Editing an antibody against endoribonuclease YbeY

The target is endoribonuclease YbeY from Acidiferrobacter: MHIDLAVACDDCAVPSRPALVRWCKAALTEAEGSVRVGLRVVAEPEAAELNGRFRGRPGPTNVLSFPYDDVSLGKTRFLGDIVICAPLVKAEAARAGCPENAHWAHLVIHGILHLQGFDHETDQDARVMEARETRILTGLGFTDPYR

The starting antibody Fv, numbered sequentially along its heavy (H:) and light (L:) chains, with unprefixed residues belonging to the target: VH: DVQLQESGPSLVKPSQTLSLTCSVTGDSVSKGYWSWIRKFPGNRLEYMGFVHNKEDIFYNPSLKSRISITRDTSKNQYYLDLNSVTTEDTATYYCANRILAYWGQGTLVTVSA VL: DIVLTQSPATLSVTPGNSVSLSCRASQSVQFRLHWYQQKSHESPRLLIKYADYLESGIPSRFSGSGSGTDFTLSINSVETEDFGMYFCQQDLLGLWTFGGGTKLEIK

The two are predicted to dock like this:
């Protein structure tokens, strides 16, 4: 598992690379082969620009996923890119009264599942994805994020 | 293997809407990201935008007031509409997947009175 | 916006010689740089993806290198079928942009 990490956010608390790698690996549906993912950590202005550009919505959002279709880099699969807005992660964790790292782990796992083709456009798809997120997070020692 | 094919008019009058269709075989338009690109006289390429689903669409800011990219999953097709064309919109138009690994053959559209 | 500047605009070469084509990004695109070939009356063809990964079916005389802002496409022992246009393209975080192209022509 390889993460191309770019931190484009001044004064942001970002989890350690080993933690990010551990969370991404736990979210992989296939354990075999080498996997590569891009991860960009941004502040609210850039998150808002990307959310407006790619989702047509005003304001920042906490995570955006950009999946790549069937990309192979030799023996490595490139899943795509994830963008996480660190100030929103902090604010949302504070509002929910949960550990900041737990919220980070949830959003990273959520993003990795999206890169692999999970979605939540229907109620059934949402339940499948949320059940998988909960299983992964509790297996890592975190609480259920949907309680 | 994935194949893409553009279809539509080769001549459009100024101020009209340019409408093109991309037919996809070997993959589903319901998944992934599907793009339009154009090549102007003089070999300049411009990425126009993509469609994934109705909440995940991108338009080049230079075109955003005039461009619409839509899809029909039942026909496995996606579409380009470019409004209010001028002679500056004369180009060869290509459909392609997001990673630009598969391209259609291209269709020349001339905007002329 | 990220601007890609390709140089030279035109490169004349005798078949059998080797060449290098340059692409410079206005800001870092990490490894997210791709190379295309377009011959007259043909669609662009992907040669190199993600800076240095050769696309399946592309001859090994093509190679890519670089990261960040400076990228190179190399062609060892140019063949007559290699003449045409070469474009770089970046896909970092949404707005995909193309370079202006380098025309490879017979000397």

Nothing here comes from an experiment, and all structures and effects on binding are computed.

Step 1. The starting design is the incumbent, and it has no reliable pose from which to read contacts. What happens when H:I99G removes a CDR-H3 side chain and L:D52S removes a CDR-L2 charge? Prediction: the pair ranks worse and is dropped. The pose stays uncertain, so contacts offer no explanation.

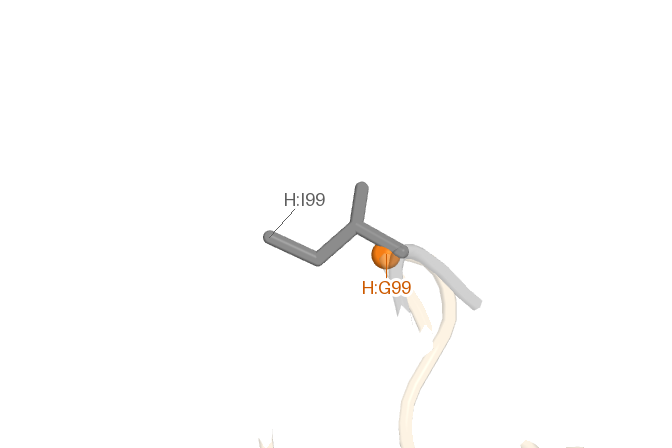
H:I99G, with the old binder laid onto the new pose and no target residue near enough to draw; close-ups show old side chains in gray, new ones in orange and target residues in blue. Only one of the repeated predictions is pictured each time, with dashes for its possible hydrogen bonds; the discussion ignores those that don't recur across predictions.

Step 2. How does serine fare in CDR-H2 and CDR-L2, through H:E55S and L:Y50S, where neither old residue has known contacts? Prediction: computed binding goes down. An acid and an aromatic ring are gone, but without a dependable pose neither loss can be blamed.

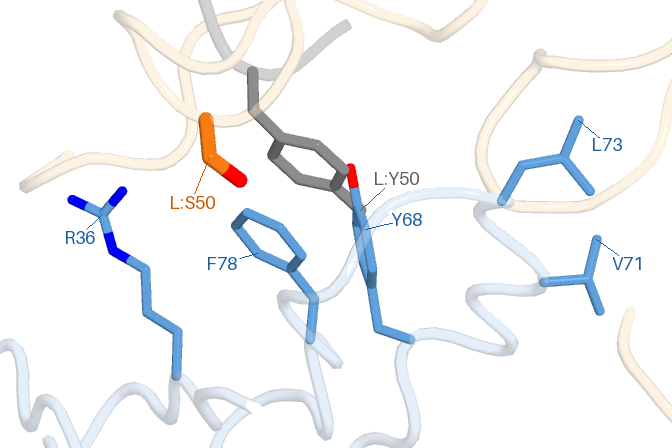
L:Y50S with target Tyr68, Val71, Leu73 and Phe78.

Step 3. Still without contacts to go on, what of H:F50Y, adding a hydroxyl in CDR-H2, and H:R98V, replacing a long cation in CDR-H3? Prediction: the pair is harmful in the model, and the start remains the incumbent. Again no trustworthy pose emerges to show why.

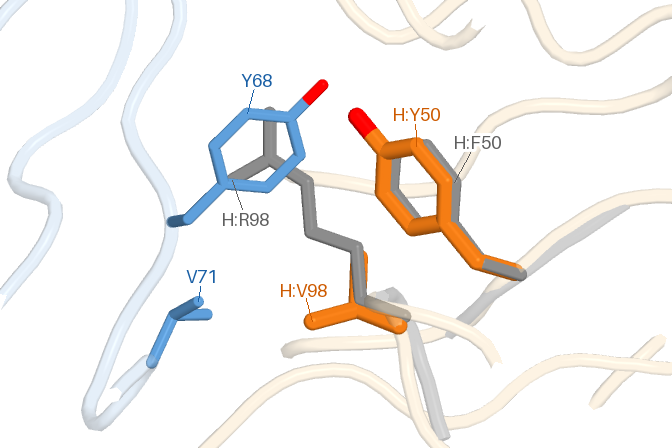
H:R98V and H:F50Y with target Tyr68 and Val71, the old binder laid onto the new pose.

Step 4. What do two tyrosines do, H:F58Y in CDR-H2 and L:L92Y in CDR-L3, where the old residues have no established partners? Prediction: the design ranks better and becomes the incumbent. It now has a credible pose, with H:Tyr58 against Arg53 and Phe54, and L:Tyr92 grazing Arg40, Tyr68 and Asp81. Tyrosine's ring and hydroxyl plausibly suit these mixed aromatic and charged patches, though either edit could be responsible.

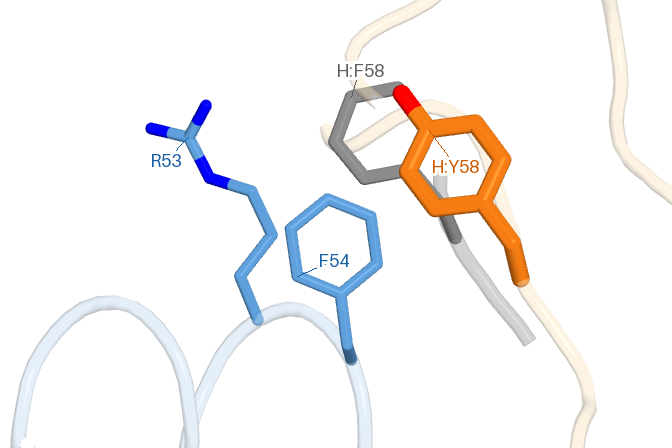
H:F58Y with target Arg53 and Phe54.

Step 5. L:Phe31 in CDR-L1 rests on Arg36 and Phe78, while L:Tyr92 makes only glancing contacts. What follows from L:F31Q with L:Y92V? Prediction: computed binding goes down sharply, and the edits are discarded. The pose becomes unreliable, perhaps because neither glutamine nor valine supplies the broad, flat surface of a ring.

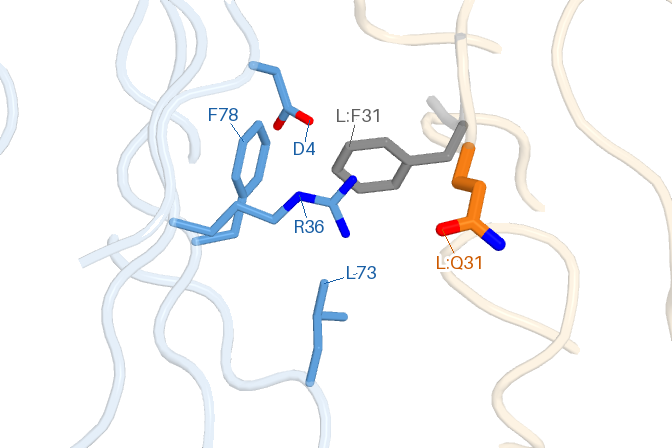
L:F31Q with target Asp4, Arg36 and Phe78, the variant laid onto the earlier pose.

Step 6. H:Arg98 hydrogen-bonds to the Pro67 backbone and lies against Tyr68 and Asp69; L:Tyr53 in CDR-L2 leans on Leu73. How do H:R98I and L:Y53Q compare? Prediction: they rank far worse, and the incumbent stays. No convincing pose survives. Isoleucine cannot donate that side-chain hydrogen bond and glutamine has no ring to offer Leu73, so both may contribute.

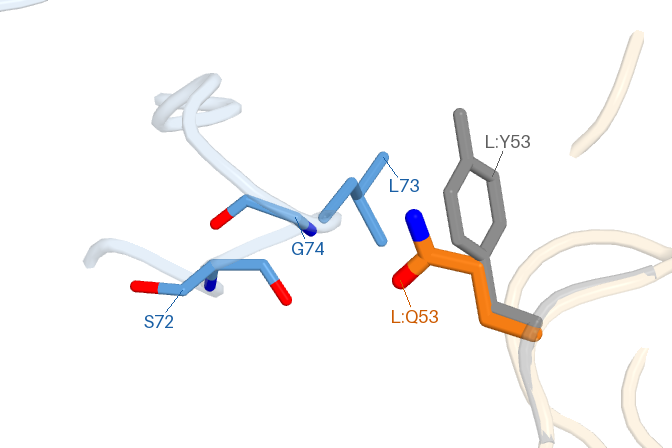
L:Y53Q with target Ser72, Leu73 and Gly74, the variant laid onto the earlier pose.

Step 7. H:Tyr33 in CDR-H1 sits on Pro67, and framework L:Lys49 brushes Ser72. What is the effect of H:Y33E with L:K49R? Prediction: the pair is expected to be harmful and is not kept. L:Arg49 gains a salt bridge to Asp70 and contact with Leu73, but H:Glu33 puts negative charge near Asp69, and the salt bridge from L:Asp1 to Arg53 disappears. Repulsion and lost ring packing may outweigh the gains.

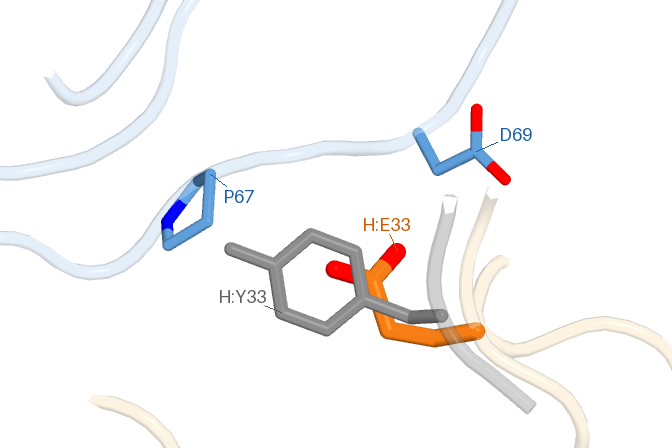
H:Y33E with target Pro67 and Asp69.

Step 8. What about the opposite charge over Pro67, H:Y33K, together with L:R32L, where the CDR-L1 arginine contacts Phe78 and forms a salt bridge to Asp81? Prediction: modelled affinity decreases steeply, leaving the incumbent in place. The pose is no longer dependable. Leucine cannot pair with Asp81, and H:33 may need its ring more than either charge, although neither residue was edited alone.

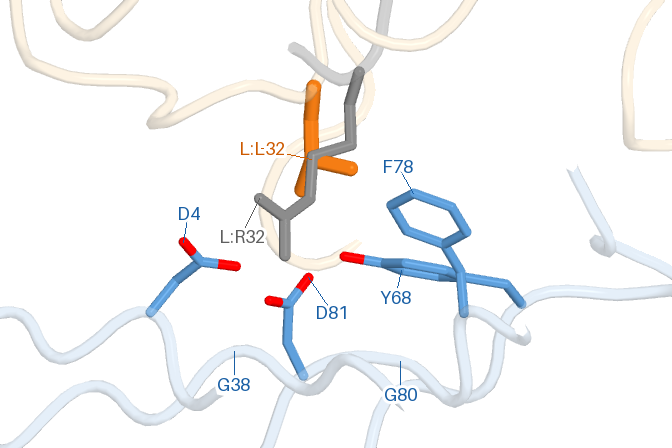
L:R32L with target Tyr68, Phe78 and Asp81.

Step 9. H:Ile57 in CDR-H2 only skims Phe54. What does H:I57R do by itself? Prediction: the edit is helpful in the model and is carried forward. H:Arg57 forms a backbone-to-backbone hydrogen bond with Phe54, while L:Asp91 loses contact with Tyr68. Since the new bond uses no side-chain atoms, the benefit may come from how the loop sits rather than from charge.

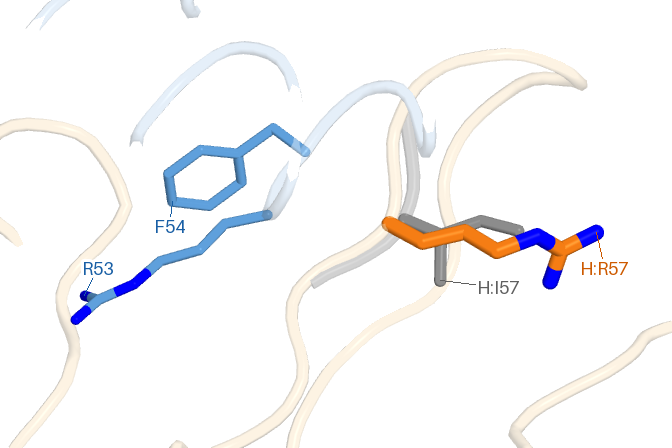
H:I57R with target Arg53 and Phe54, the old binder laid onto the new pose.

Step 10. H:Arg57 has that backbone bond, and H:Arg98 now lies against Tyr68. How do H:R57D and H:R98K fare? Prediction: they are expected to be harmless, ranking about level, and the incumbent stays. H:Asp57 keeps only faint contact with Phe54, while H:Lys98 touches Tyr68 and bonds to the Pro67 backbone. Lysine apparently can stand in for arginine, and new contacts, including H:Lys54 to the Gly117 backbone, may offset the lost bond.

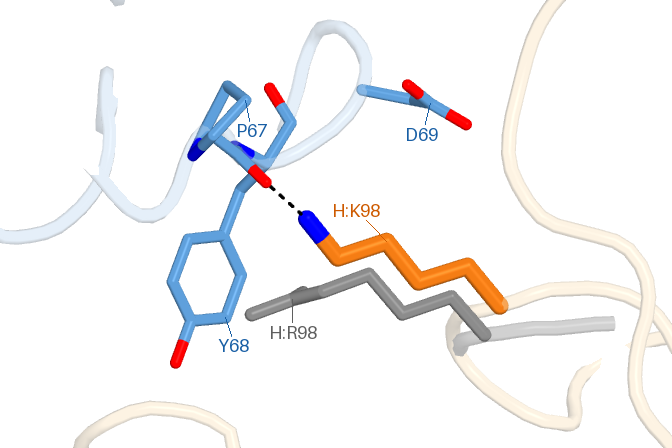
H:R98K with target Pro67, Tyr68 and Asp69.

Step 11. H:Asp56 in CDR-H2 forms a salt bridge with Arg55, and L:Tyr53 covers Leu73 and Phe78. What comes of H:D56G with L:Y53H? Prediction: computed binding goes up, making this the incumbent. H:Gly56 has no lasting contact, and L:His53 keeps Leu73. Elsewhere H:Tyr33 and H:His52 engage Asp69, and H:Lys54 bonds to the Gly117 backbone. The salt bridge seems dispensable, and histidine, unlike glutamine, preserves a ring.

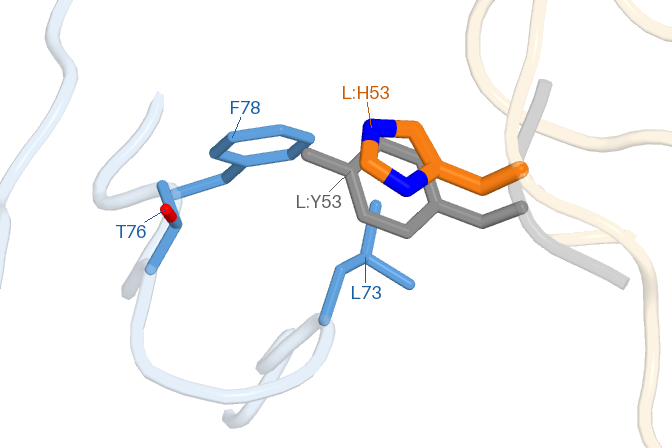
L:Y53H with target Leu73, Thr76 and Phe78.

Step 12. H:Phe50 presses on Phe54, and H:Arg57 now lightly touches Arg53 and Phe54. Where do H:F50H and H:R57G lead? Prediction: the design ranks worse and is set aside. Neither new residue holds a stable contact, and H:Tyr33 leaves Asp69. A more polar ring and a more flexible loop probably cover Phe54 less well.

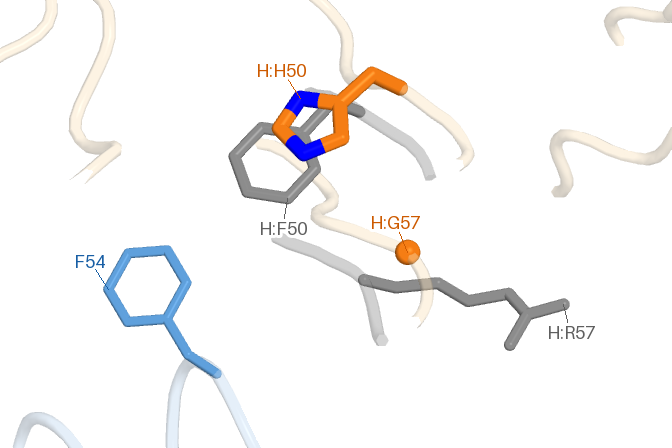
H:R57G and H:F50H with target Phe54.

Step 13. H:Gly32 in CDR-H1 grazes Asp69, and L:Leu93 in CDR-L3 lies against Phe66 and Asp81. What about H:G32P with L:L93V? Prediction: modelled affinity decreases, so neither is kept. H:Pro32 still grazes Asp69. L:Val93 contacts Arg40, Asp81 and Val83, with a backbone hydrogen bond to Asp81, but misses Phe66. That lost reach may matter, as may the loss of the H:Tyr33 and H:His52 contacts with Asp69.

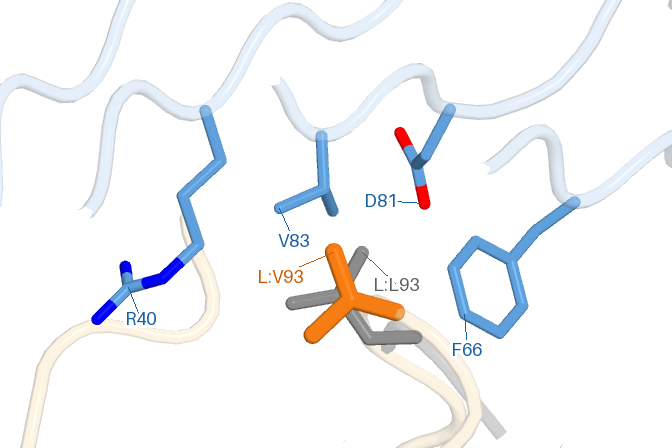
L:L93V with target Arg40, Phe66, Asp81 and Val83.

Step 14. Neither H:Gly56 nor L:Asp91 in CDR-L3 has a steady partner on the target. What happens with H:G56M and L:D91F? Prediction: computed affinity increases, and both edits join the incumbent. H:Met56 reaches Phe66, L:Phe91 and H:Ile99 settle against Tyr68, and H:Arg57 regains its backbone bond. Covering these target rings with nonpolar side chains likely outweighs the loss of H:Lys54's links to Gly117 and Asp119, though the credit cannot be divided.

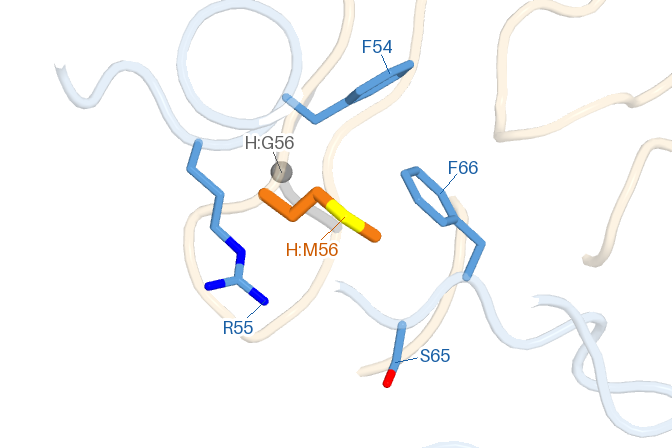
H:G56M with target Phe54, Arg55 and Phe66.

Step 15. L:Tyr50 contacts Tyr68, Asp70 and Phe78 and hydrogen-bonds to Asp70; L:Tyr92 hydrogen-bonds to Arg40. What if L:Y50F and L:Y92W remove both hydroxyls? Prediction: computed binding is about unchanged, and the incumbent stays. L:Phe50 lies against Tyr68, Val71, Leu73 and Phe78, and L:Trp92 against Gly38, Arg40 and Asp81. Their wider packing may compensate for both hydrogen bonds and for contacts lost by L:Phe31.

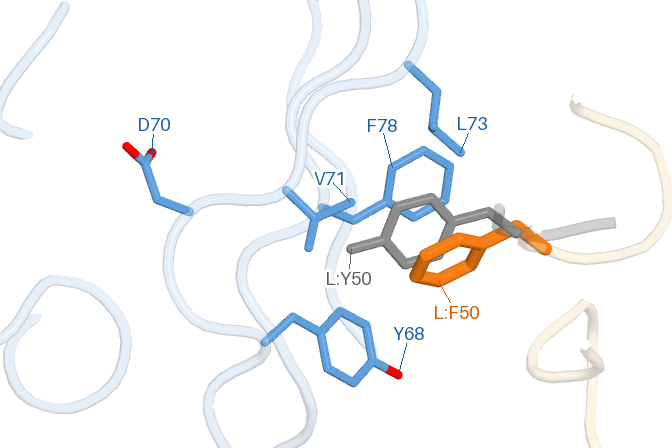
L:Y50F with target Tyr68, Asp70, Leu73 and Phe78.

Step 16. H:His52 in CDR-H2 skims Pro67 and Asp69, while H:Tyr58 rests on Arg53 and Phe54. How do H:H52R and H:Y58R fare? Prediction: the pair ranks worse and is dropped. The pose shifts, with H:Arg52 just reaching Gly117, and H:Arg58 keeping Phe54 and bonding to the Ser65 backbone. H:Tyr33 loses its Pro67 hydrogen bond and Asp69 contact, and H:Phe50 leaves Phe54. Two long cations may fit poorly here, especially near Arg53.

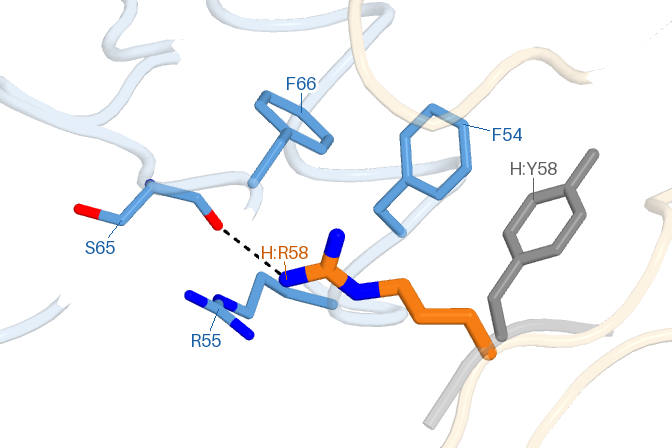
H:Y58R with target Phe54, Arg55, Ser65 and Phe66, the old binder laid onto the new pose.

The best design overall comes from step 14. It carries H:D56M, H:I57R, H:F58Y, L:Y53H, L:D91F and L:L92Y, has a confidently predicted interface, and ranks far better than the start.

Its sequence is: VH: DVQLQESGPSLVKPSQTLSLTCSVTGDSVSKGYWSWIRKFPGNRLEYMGFVHNKEMRYYNPSLKSRISITRDTSKNQYYLDLNSVTTEDTATYYCANRILAYWGQGTLVTVSA VL: DIVLTQSPATLSVTPGNSVSLSCRASQSVQFRLHWYQQKSHESPRLLIKYADHLESGIPSRFSGSGSGTDFTLSINSVETEDFGMYFCQQFYLGLWTFGGGTKLEIK

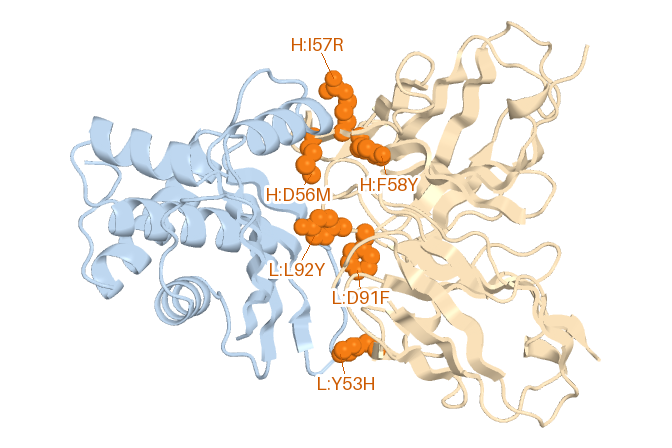
The final complex, with the target in pale blue, the binder in pale orange and side chains that differ from the start as orange spheres.

What does this target want from a binder? The predictions favor rings and nonpolar side chains over its exposed aromatics: H:Phe50 and H:Tyr58 on Phe54, H:Met56 and L:Leu93 on Phe66, H:Ile99 and L:Phe91 on Tyr68, and L:Phe31, L:Tyr50 and L:His53 on Phe78. They also favor a ring at H:33 over Pro67 and a large aromatic at L:92 beside Arg40.

The favored polar contacts are L:Arg32 with Asp81, L:Lys49 with Asp70, and the H:Arg57 backbone with Phe54. At H:98, arginine or lysine appears to suit the loop around Tyr68.

The predictions argue against charges replacing rings at H:33 or H:58, acid near Asp69, glutamine at L:31 or L:53, branched nonpolar residues at H:98, and shortening L:93. Only H:I57R is tested alone, so the other preferences are inferred from paired edits and modelled contacts.